# Fitting a minibinder to a plant UTP23-like protein

How can one small protein cover a surface that is both oily and positively charged? This site on the rRNA-processing protein UTP23-like protein of flowering plants (Mesangiospermae) sets aromatic rings, which favor burial, beside arginines, which need water or polar partners.

Target sequence: MKVKKQKRHRRAVRFYTACFGFREPFKVLCDGTFVHHLLVNKIVPADTAIANILGAQVKLFTTRCVLEELRSLGKSYTDSYNAAQILSTARCDHEQRKSAVNCLTEVIGEKNDEHFYVATQDAELRRKFHEVCYLNYLLL

Starting binder, a helical design of 86 residues: NIVEELEELLKKFKKLLKLVKSSKSKKELKKEAKIFIQLQRKMVILFESADGSGSDSKTAKLEKKILEAAEEVQDVFIEKFEKFRQ

Computed backbone of the complex, before any changes:
């Protein structure tokens, strides 16, 4: 099961590299559901774990809106918030905080010009990003 | 009917596989890669719908066949695009 998911992810990486010109280090845009998932399952360091799954170098990103969403969930999510703060921050230019779903949708845009891969456990984001980026859910 | 939609999707992936295998230009392959992404979207939607309504043996077998067909299409895309770099 874990090996089958890894082969699927590596096939997707090769597909986007070959067909759409994605290049290393692959930019992986993470929402709060994914960061929390990694933390609860003790998957550390996150960049090393994801790089092993994808068979490629990666750089993990999040957004300010995702950070503020995690902060708003309260003390039970403090560890997830702290873990997310370590990630690089992609600029989202939202003066007012948006939900993670809306923020990431806008950051990626219709064409995904930055060539983001998306890491999320959220079903709505998974469905959205099949249209833009084939590697839409890194369900570890 | 979800079974009919899954059968049609499998047929579309198999048709795309034949088309990709016969394609000789990068331009054709890029067009077909966009079609593949659209079929992947339909696959995710239909699989979630089938799981929500409860799965039976026929639905599960169709989902497996669709996944295998989609993976084979990806492999052919990878092979052909990598040849263009040589």
């Amino acid at each position: 099961m874990k090996v089958k998911k890894q082969k699927r992810h590596r096939r997707a990486v090769r597909f986007y590299t070959a067909c759409f010109g994605f290049r290393e280090p692959f930019k992986v845009l993470c929402d709060g559901t994914f960061v929390h998932h990694l933390l609860v399952n003790k998957i550390v360091p996150a960049d090393t774990a994801i790089a092993n799954i994808l068979g490629a170098q990666v750089k993990l990103f999040t957004t300010r809106c995702v950070l503020e969403e995690l902060r708003s969930l309260g003390k039970s999510y403090t560890d997830s918030y702290n873990a997310a703060q370590i990630l690089s921050t992609a600029r989202c230019d939202h003066e007012q905080r948006k939900s993670a779903v809306n923020c990431l949708t806008e950051v990626i845009g219709e064409k995904n010009d930055e060539h983001f891969y998306v890491a999320t456990q959220d079903a709505e984001l998974r469905r959205k990003f099949h249209e833009v980026c084939y590697l839409n859910y890194l369900l570890l | 009917n979800i079974v009919e939609e899954l059968e049609e999707l499998l047929k579309k992936f198999k048709k795309l596989l034949k088309l990709v295998k016969s394609s000789k230009s990068k331009k054709e392959l890029k067009k077909e890669a966009k079609i593949f992404i659209q079929l992947q979207r339909k696959m995710v939607i239909l699989f979630e719908s089938a799981d929500g309504s409860g799965s039976d043996s026929k639905t599960a077998k169709l989902e497996k066949k669709i996944l295998e067909a989609a993976e084979e299409v990806q492999d052919v895309f990878i092979e052909k695009f990598e040849k263009f770099r040589q």

All structures and effects on binding here are computed predictions, not measurements. Each candidate is compared with the parent sequence, the best design so far, and its substitutions carry forward only if it ranks higher. Residues belong to the binder unless marked as the target's.

## D75E, F81W, E82D and R85M

Problem: What do D75E, F81W, E82D and R85M do to helix 3?

Solution: The candidate ranks far lower, with no reliable placement on the target. In the parent sequence, Asp75 pairs with target Arg11, Phe81 rests on target Ala18 and Cys19, and Arg85 hydrogen-bonds to the backbone of target Thr17. Tryptophan may be too bulky here, though no substitution is isolated.

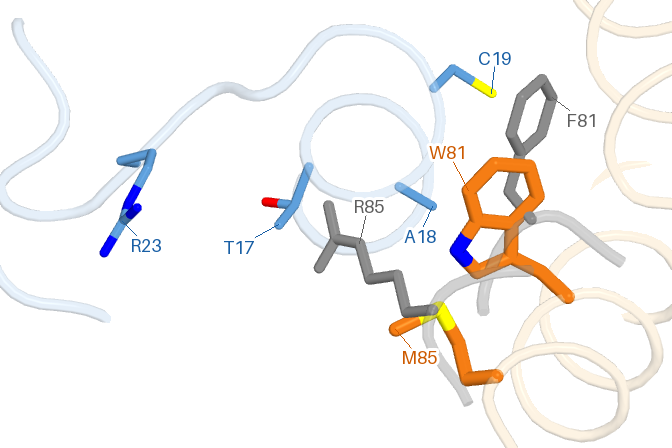
F81W and R85M near target Thr17, Ala18, Cys19 and Arg23, with old side chains gray, new ones orange and target residues blue. Dashes in these pictures mark polar contacts in a single prediction; the discussion ignores those that don't recur across predictions.

## E71Q and E82Q

Problem: What if E71Q and E82Q neutralize two acids on helix 3?

Solution: This pair ranks lower. Glu71 forms salt bridges with target Arg8 and Arg11, whereas Gln71 only grazes the latter. The binder shifts, and Asp75 loses its bridge too. Position 82 has little contact either way, so the lost charge at 71 is the likelier cause.

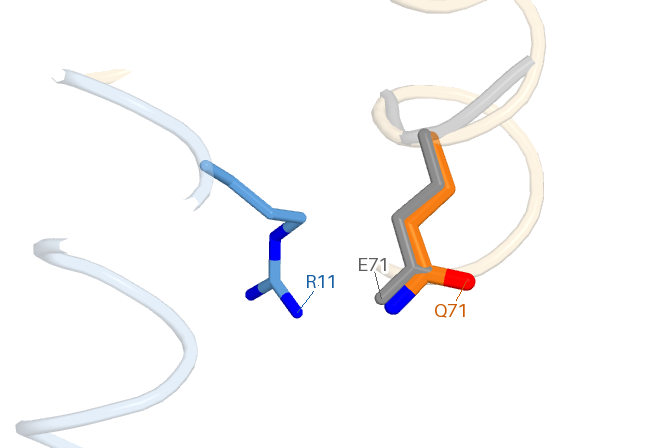
E71Q beside target Arg11, with the old binder laid onto the new pose.

## S49D and R85N

Problem: How do S49D on helix 2 and R85N on helix 3 fare?

Solution: They rank higher and carry forward. Asp49 makes a salt bridge to target Arg127, where serine had no lasting contact. Asn85 gives up the hydrogen bond to target Thr17 but removes a positive charge near target Arg23. Both plausibly suit this basic surface.

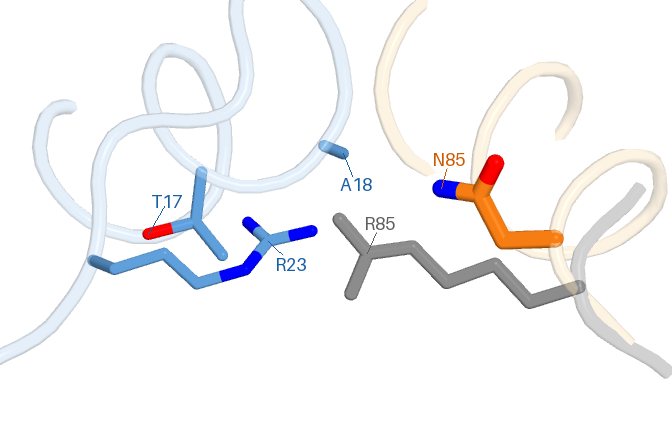
R85N near target Thr17, Ala18 and Arg23.

## I78G and F81E

Problem: What follows from I78G and F81E on helix 3?

Solution: The design ranks far lower, and its pose is uncertain. Ile78 had covered target Arg14 and Phe15, and Phe81 target Ala18 and Cys19. Glycine removes a side chain and loosens helices, while glutamate brings charge to a nonpolar patch, so both may hurt.

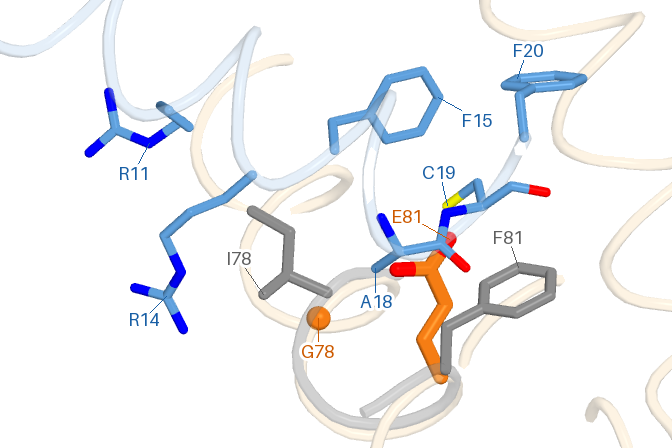
I78G and F81E laid onto the earlier pose, near target Arg14, Phe15, Ala18 and Cys19.

## R41Q and E82D

Problem: What comes of shortening side chains on helices 2 and 3 with R41Q and E82D?

Solution: The ranking is about level. Gln41 keeps the hydrogen bond to the backbone of target Phe129 and still touches target His130, but no longer packs against target Phe129 or Leu135. Asp82 loses the salt bridge to target Arg14. The lost contacts appear dispensable here.

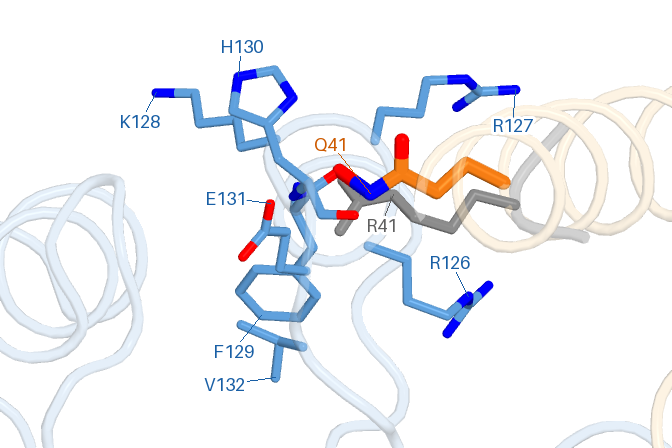
R41Q near target Phe129, His130 and Glu131.

## K30R, R41K, I45N and N85H

Problem: How do K30R, R41K and I45N on helix 2 combine with N85H on helix 3?

Solution: Together they rank lower. Ile45 lay against target Arg127 and His130, while polar Asn45 hardly reaches the arginine. Lys41 lacks the backbone hydrogen bond to target Phe129, and the Asp49 salt bridge disappears. Positions 30 and 85 make little contact, so the losses around target Arg127 probably matter more.

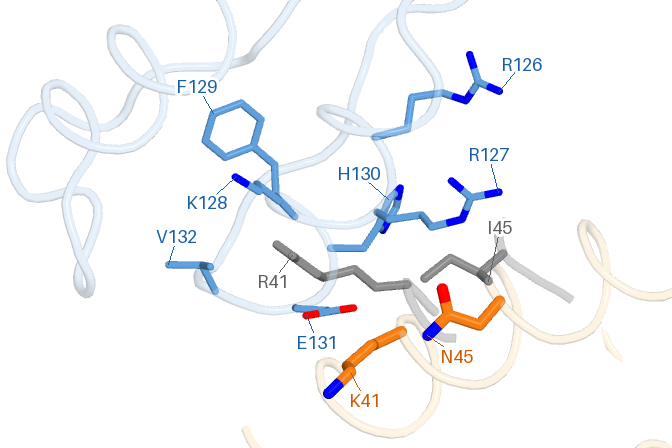
R41K and I45N near target Arg127, Phe129 and His130.

## I37V and I78M

Problem: What happens when I37V and I78M replace isoleucines on helices 2 and 3?

Solution: The result ranks far lower. Val37 keeps target Phe20 but loses target Phe15 and Tyr16, while Met78 retains isoleucine's partners. Salt bridges to target Arg11, Arg14 and Arg127 vanish. The binder may sit differently, but the local contacts alone do not explain so large a drop.

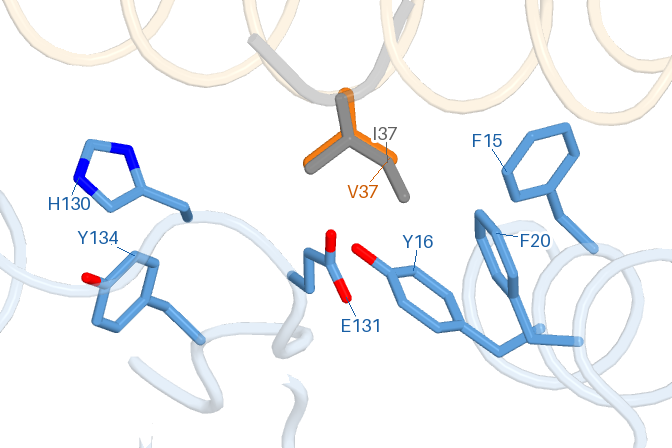
I37V near target Phe15, Tyr16 and Phe20.

## A33Y and I78D

Problem: Where do A33Y on helix 2 and I78D on helix 3 leave the design?

Solution: It ranks far lower, without a dependable pose. Ala33 had sat against target Phe20, where tyrosine may not fit. Aspartate at 78 probably makes a poor cover for the ring of target Phe15. Either could be responsible.

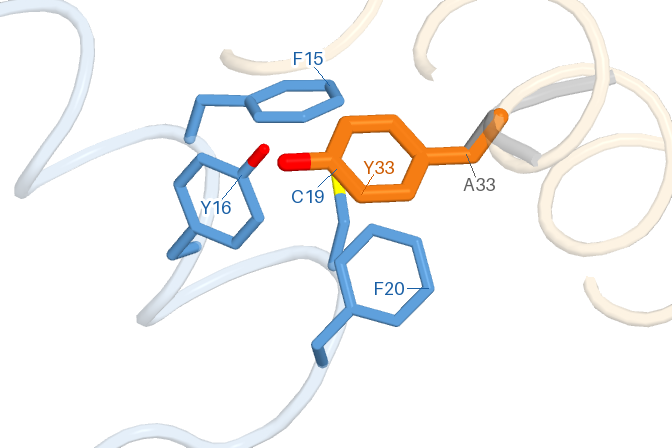
A33Y laid onto the earlier pose, near target Phe15, Cys19 and Phe20.

## D75H and F81Y

Problem: How does helix 3 take D75H and F81Y?

Solution: This candidate ranks far lower and cannot be placed with confidence. Histidine removes the acid that paired with target Arg11, and tyrosine adds a hydroxyl by target Ala18 and Cys19. That patch may resist extra size and polarity, though the two effects are not separated.

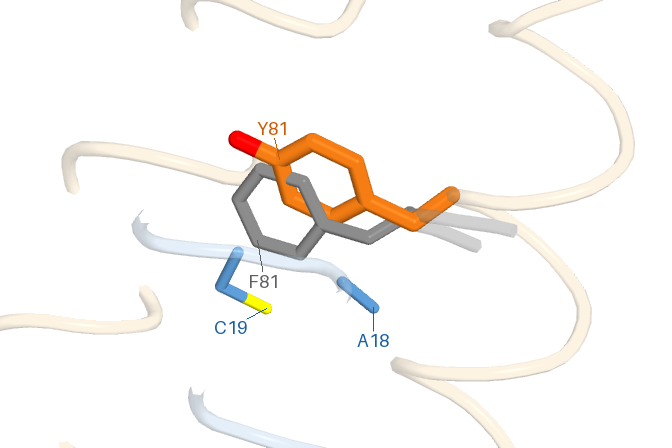
F81Y beside target Ala18 and Cys19.

## K42L and L67Q

Problem: What is the effect of K42L on helix 2 with L67Q on helix 3?

Solution: The candidate ranks higher and becomes the parent sequence. Gln67 lies against target Arg8, where leucine had no stable contact, and Leu42 loses lysine's faint touch on target His130. Elsewhere, Lys30 gains target Phe20 and Phe77 loses target Cys19. A polar neighbor for the arginine may contribute to the gain.

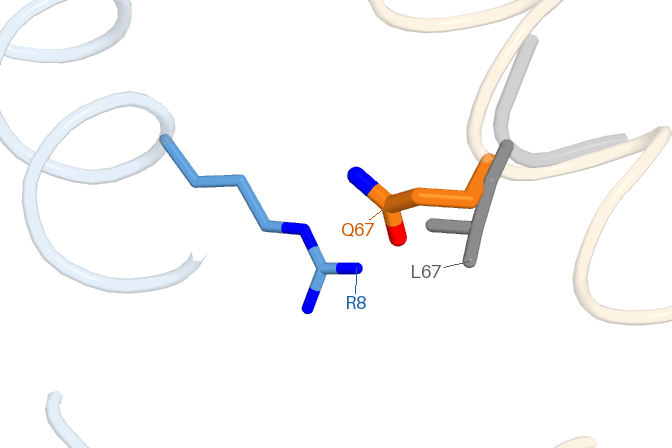
L67Q beside target Arg8.

## F36Y and Q67E

Problem: What if F36Y adds a hydroxyl to helix 2 and Q67E a charge to helix 3?

Solution: The combination ranks lower. Glu67 gains salt bridges to target Lys4 and Arg8, and Tyr36 stays on target Phe15. However, Lys30 and Lys34 leave target Phe20, and Ile45 leaves target Arg127. The new ion pairs may not repay that lost packing.

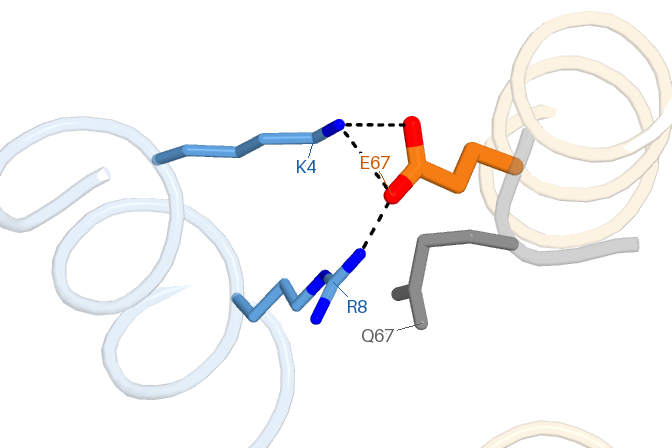
Q67E near target Lys4 and Arg8.

## K34R, E48A, E71R and Q74F

Problem: How do K34R and E48A on helix 2 fare with E71R and Q74F on helix 3?

Solution: They rank far lower, and no trustworthy pose emerges. Lys34 had touched target Phe20, and Gln74 target Arg11 and Phe15. Glu48 had paired with target Arg126, and Glu71 with target Arg8 and Arg11. Removing one acid and reversing another probably turns attraction into repulsion.

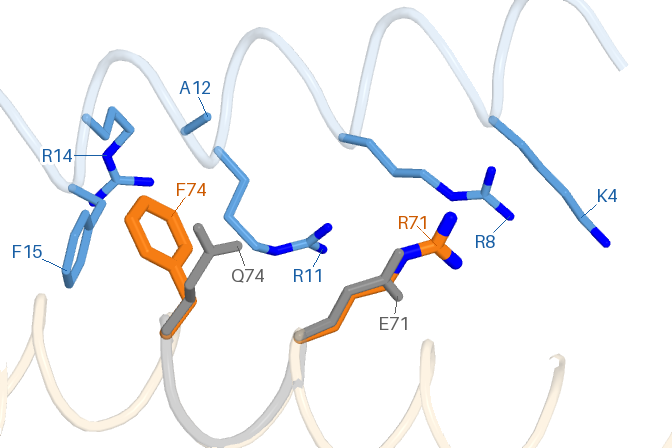
Q74F and E71R laid onto the earlier pose, near target Arg8, Arg11 and Phe15.

## E7Q, I37A, Q38Y and F77L

Problem: What do E7Q, I37A, Q38Y and F77L, spread over all three helices, produce?

Solution: The design ranks higher, and all four are kept. Tyr38 packs against and hydrogen-bonds to target His130, where glutamine had no regular partner. Ala37 surrenders most of isoleucine's aromatic contacts, while Ala33 gains target Cys19. Leu77 stays on target Phe15, and position 7 remains outside the interface. Tyrosine is a plausible but unproven source of the gain.

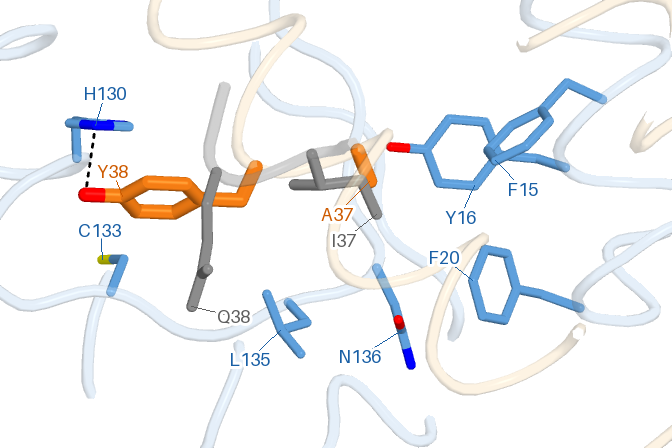
I37A and Q38Y near target Phe15, Tyr16, Phe20 and His130.

## D75P and F81D

Problem: How does the binder respond to D75P and F81D on helix 3?

Solution: It ranks far lower, with its placement unresolved. Proline removes the acid facing target Arg11 and may kink the helix. Aspartate replaces the ring covering target Ala18 and Cys19 with a charge that is probably costly to bury.

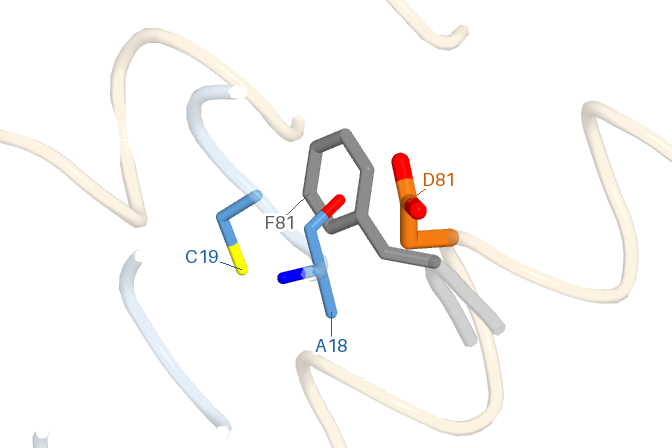
F81D laid onto the earlier pose, beside target Ala18 and Cys19.

## Q40E and L77D

Problem: What happens when Q40E and L77D add acids to helices 2 and 3?

Solution: The pair ranks far lower and yields no convincing pose. Gln40 had no persistent target contact, but Leu77 lay on target Phe15. An acid against that ring is probably unfavorable, even on a positively charged target.

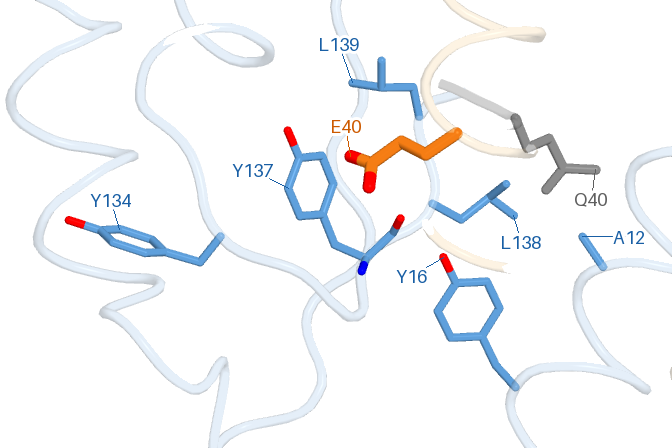
Q40E laid onto the earlier pose, near target Tyr16, Tyr137 and Leu139.

## K30R and F36W

Problem: What comes of enlarging two helix 2 side chains with K30R and F36W?

Solution: The candidate ranks about the same, so the parent sequence stays. Trp36 meets target Phe15 as phenylalanine did, while Arg30 only skims target Cys19 and Phe20, loosening lysine's contact with the latter. Position 36 seems to have room for a larger ring.

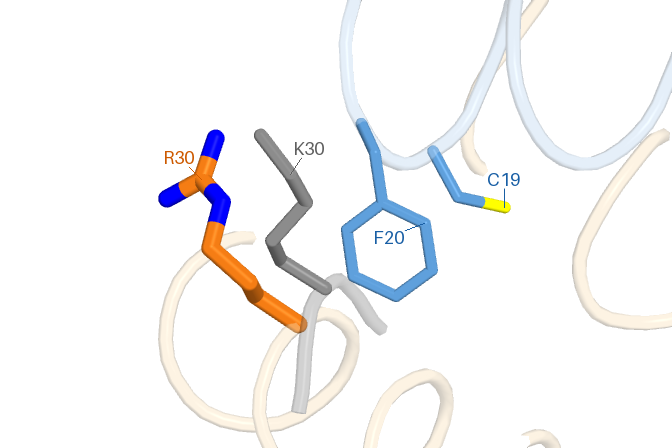
K30R near target Cys19 and Phe20.

## A33N, K34F, Q40F and Q67Y

Problem: Where do A33N, K34F and Q40F on helix 2 lead, alongside Q67Y on helix 3?

Solution: This set ranks lower. Asn33 gains a hydrogen bond to the backbone of target Cys19 but loses target Phe15. Phe34 trades target Phe20 for target Cys133 and Tyr134. Phe40 finds no lasting partner, and Tyr67 stays on target Arg8. Thinner coverage of the target's two phenylalanines may explain the decline.

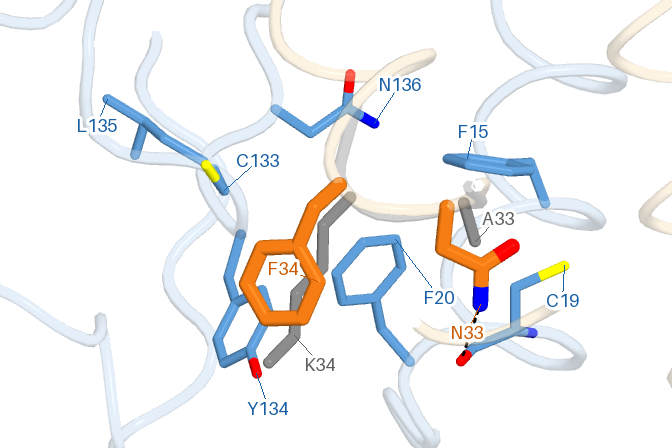
A33N and K34F near target Phe15, Cys19, Phe20 and Tyr134.

## A33Q and F81P

Problem: What results from A33Q on helix 2 and F81P on helix 3?

Solution: The design ranks lower. Gln33 loses target Phe15, and Pro81 leaves target Ala18 and Cys19. Glu48 picks up target Lys5 and Leu139, but Glu71 loses its bridge to target Arg11, and Lys30 and Lys34 leave target Phe20. Lost nonpolar packing is a likely cost.

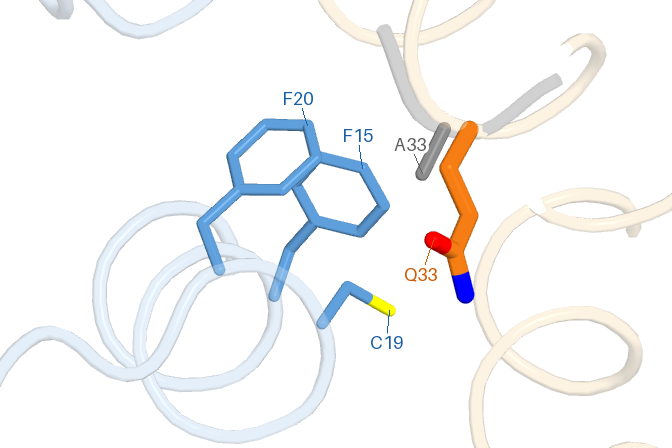
A33Q near target Phe15, Cys19 and Phe20.

## D75Q and F81M

Problem: How do D75Q and F81M on helix 3 compare with the parent sequence?

Solution: They rank higher and are adopted. Gln75 replaces the salt bridge to target Arg11 with a hydrogen bond, and Ile78 now also touches that arginine. Met81 keeps target Ala18 and Cys19. Its flexible, nonpolar chain may fit them better than a ring, though neither substitution is tested alone.

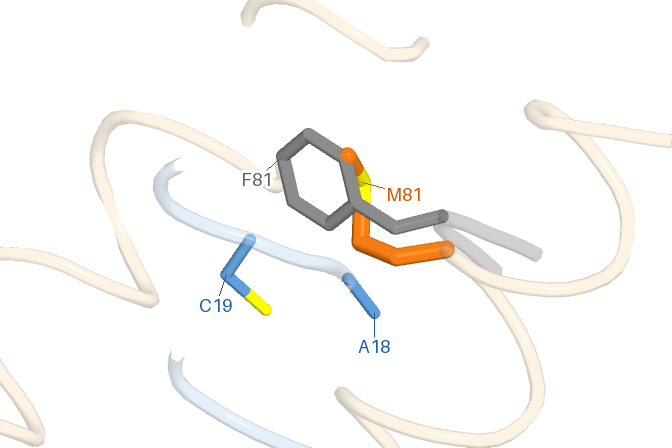
F81M beside target Ala18 and Cys19.

## The resulting design

That last candidate is the best overall, ranking far higher than the start, with a confidently predicted interface. It carries E7Q, I37A, Q38Y, K42L, S49D, L67Q, D75Q, F77L, F81M and R85N.

Final sequence: NIVEELQELLKKFKKLLKLVKSSKSKKELKKEAKIFAYLQRLMVILFEDADGSGSDSKTAKLEKKIQEAAEEVQQVLIEKMEKFNQ

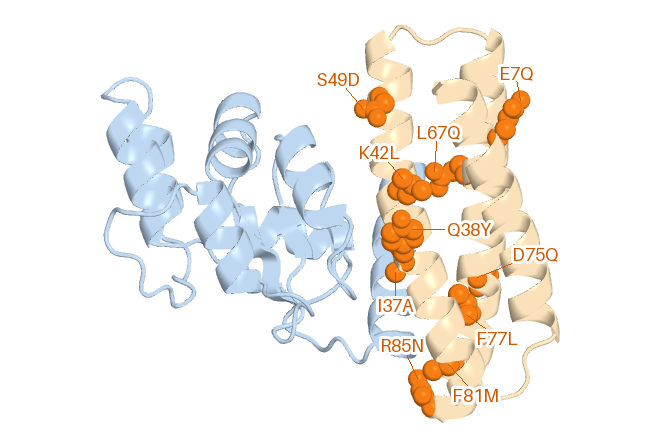
The whole final complex, with the target pale blue, the binder pale orange and side chains that differ from the start as orange spheres.

## What this target wants

The predictions favor a nonpolar center on helices 2 and 3. Small Ala33, aromatic Phe36, and aliphatic Leu77 and Ile78 surround target Phe15. Ala33 and Ala37 meet target Phe20, and flexible Met81 covers target Ala18 and Cys19. Nearby, Tyr38 and Ile45 pack against target His130.

Around this center, they favor acids facing arginines: Glu48 with target Arg126, Asp49 with target Arg127, and Glu71 with target Arg8 and Arg11. Neutral glutamine serves at 67 and 75, so more salt bridges do not always mean better predicted binding.

Because substitutions come in groups, the cautions are inferences. The predictions disfavor acids at 77, 78 or 81, larger residues at 33, replacing Ile78, tyrosine or tryptophan at 81, proline or glycine in helix 3, and loss of the negative charge at 71.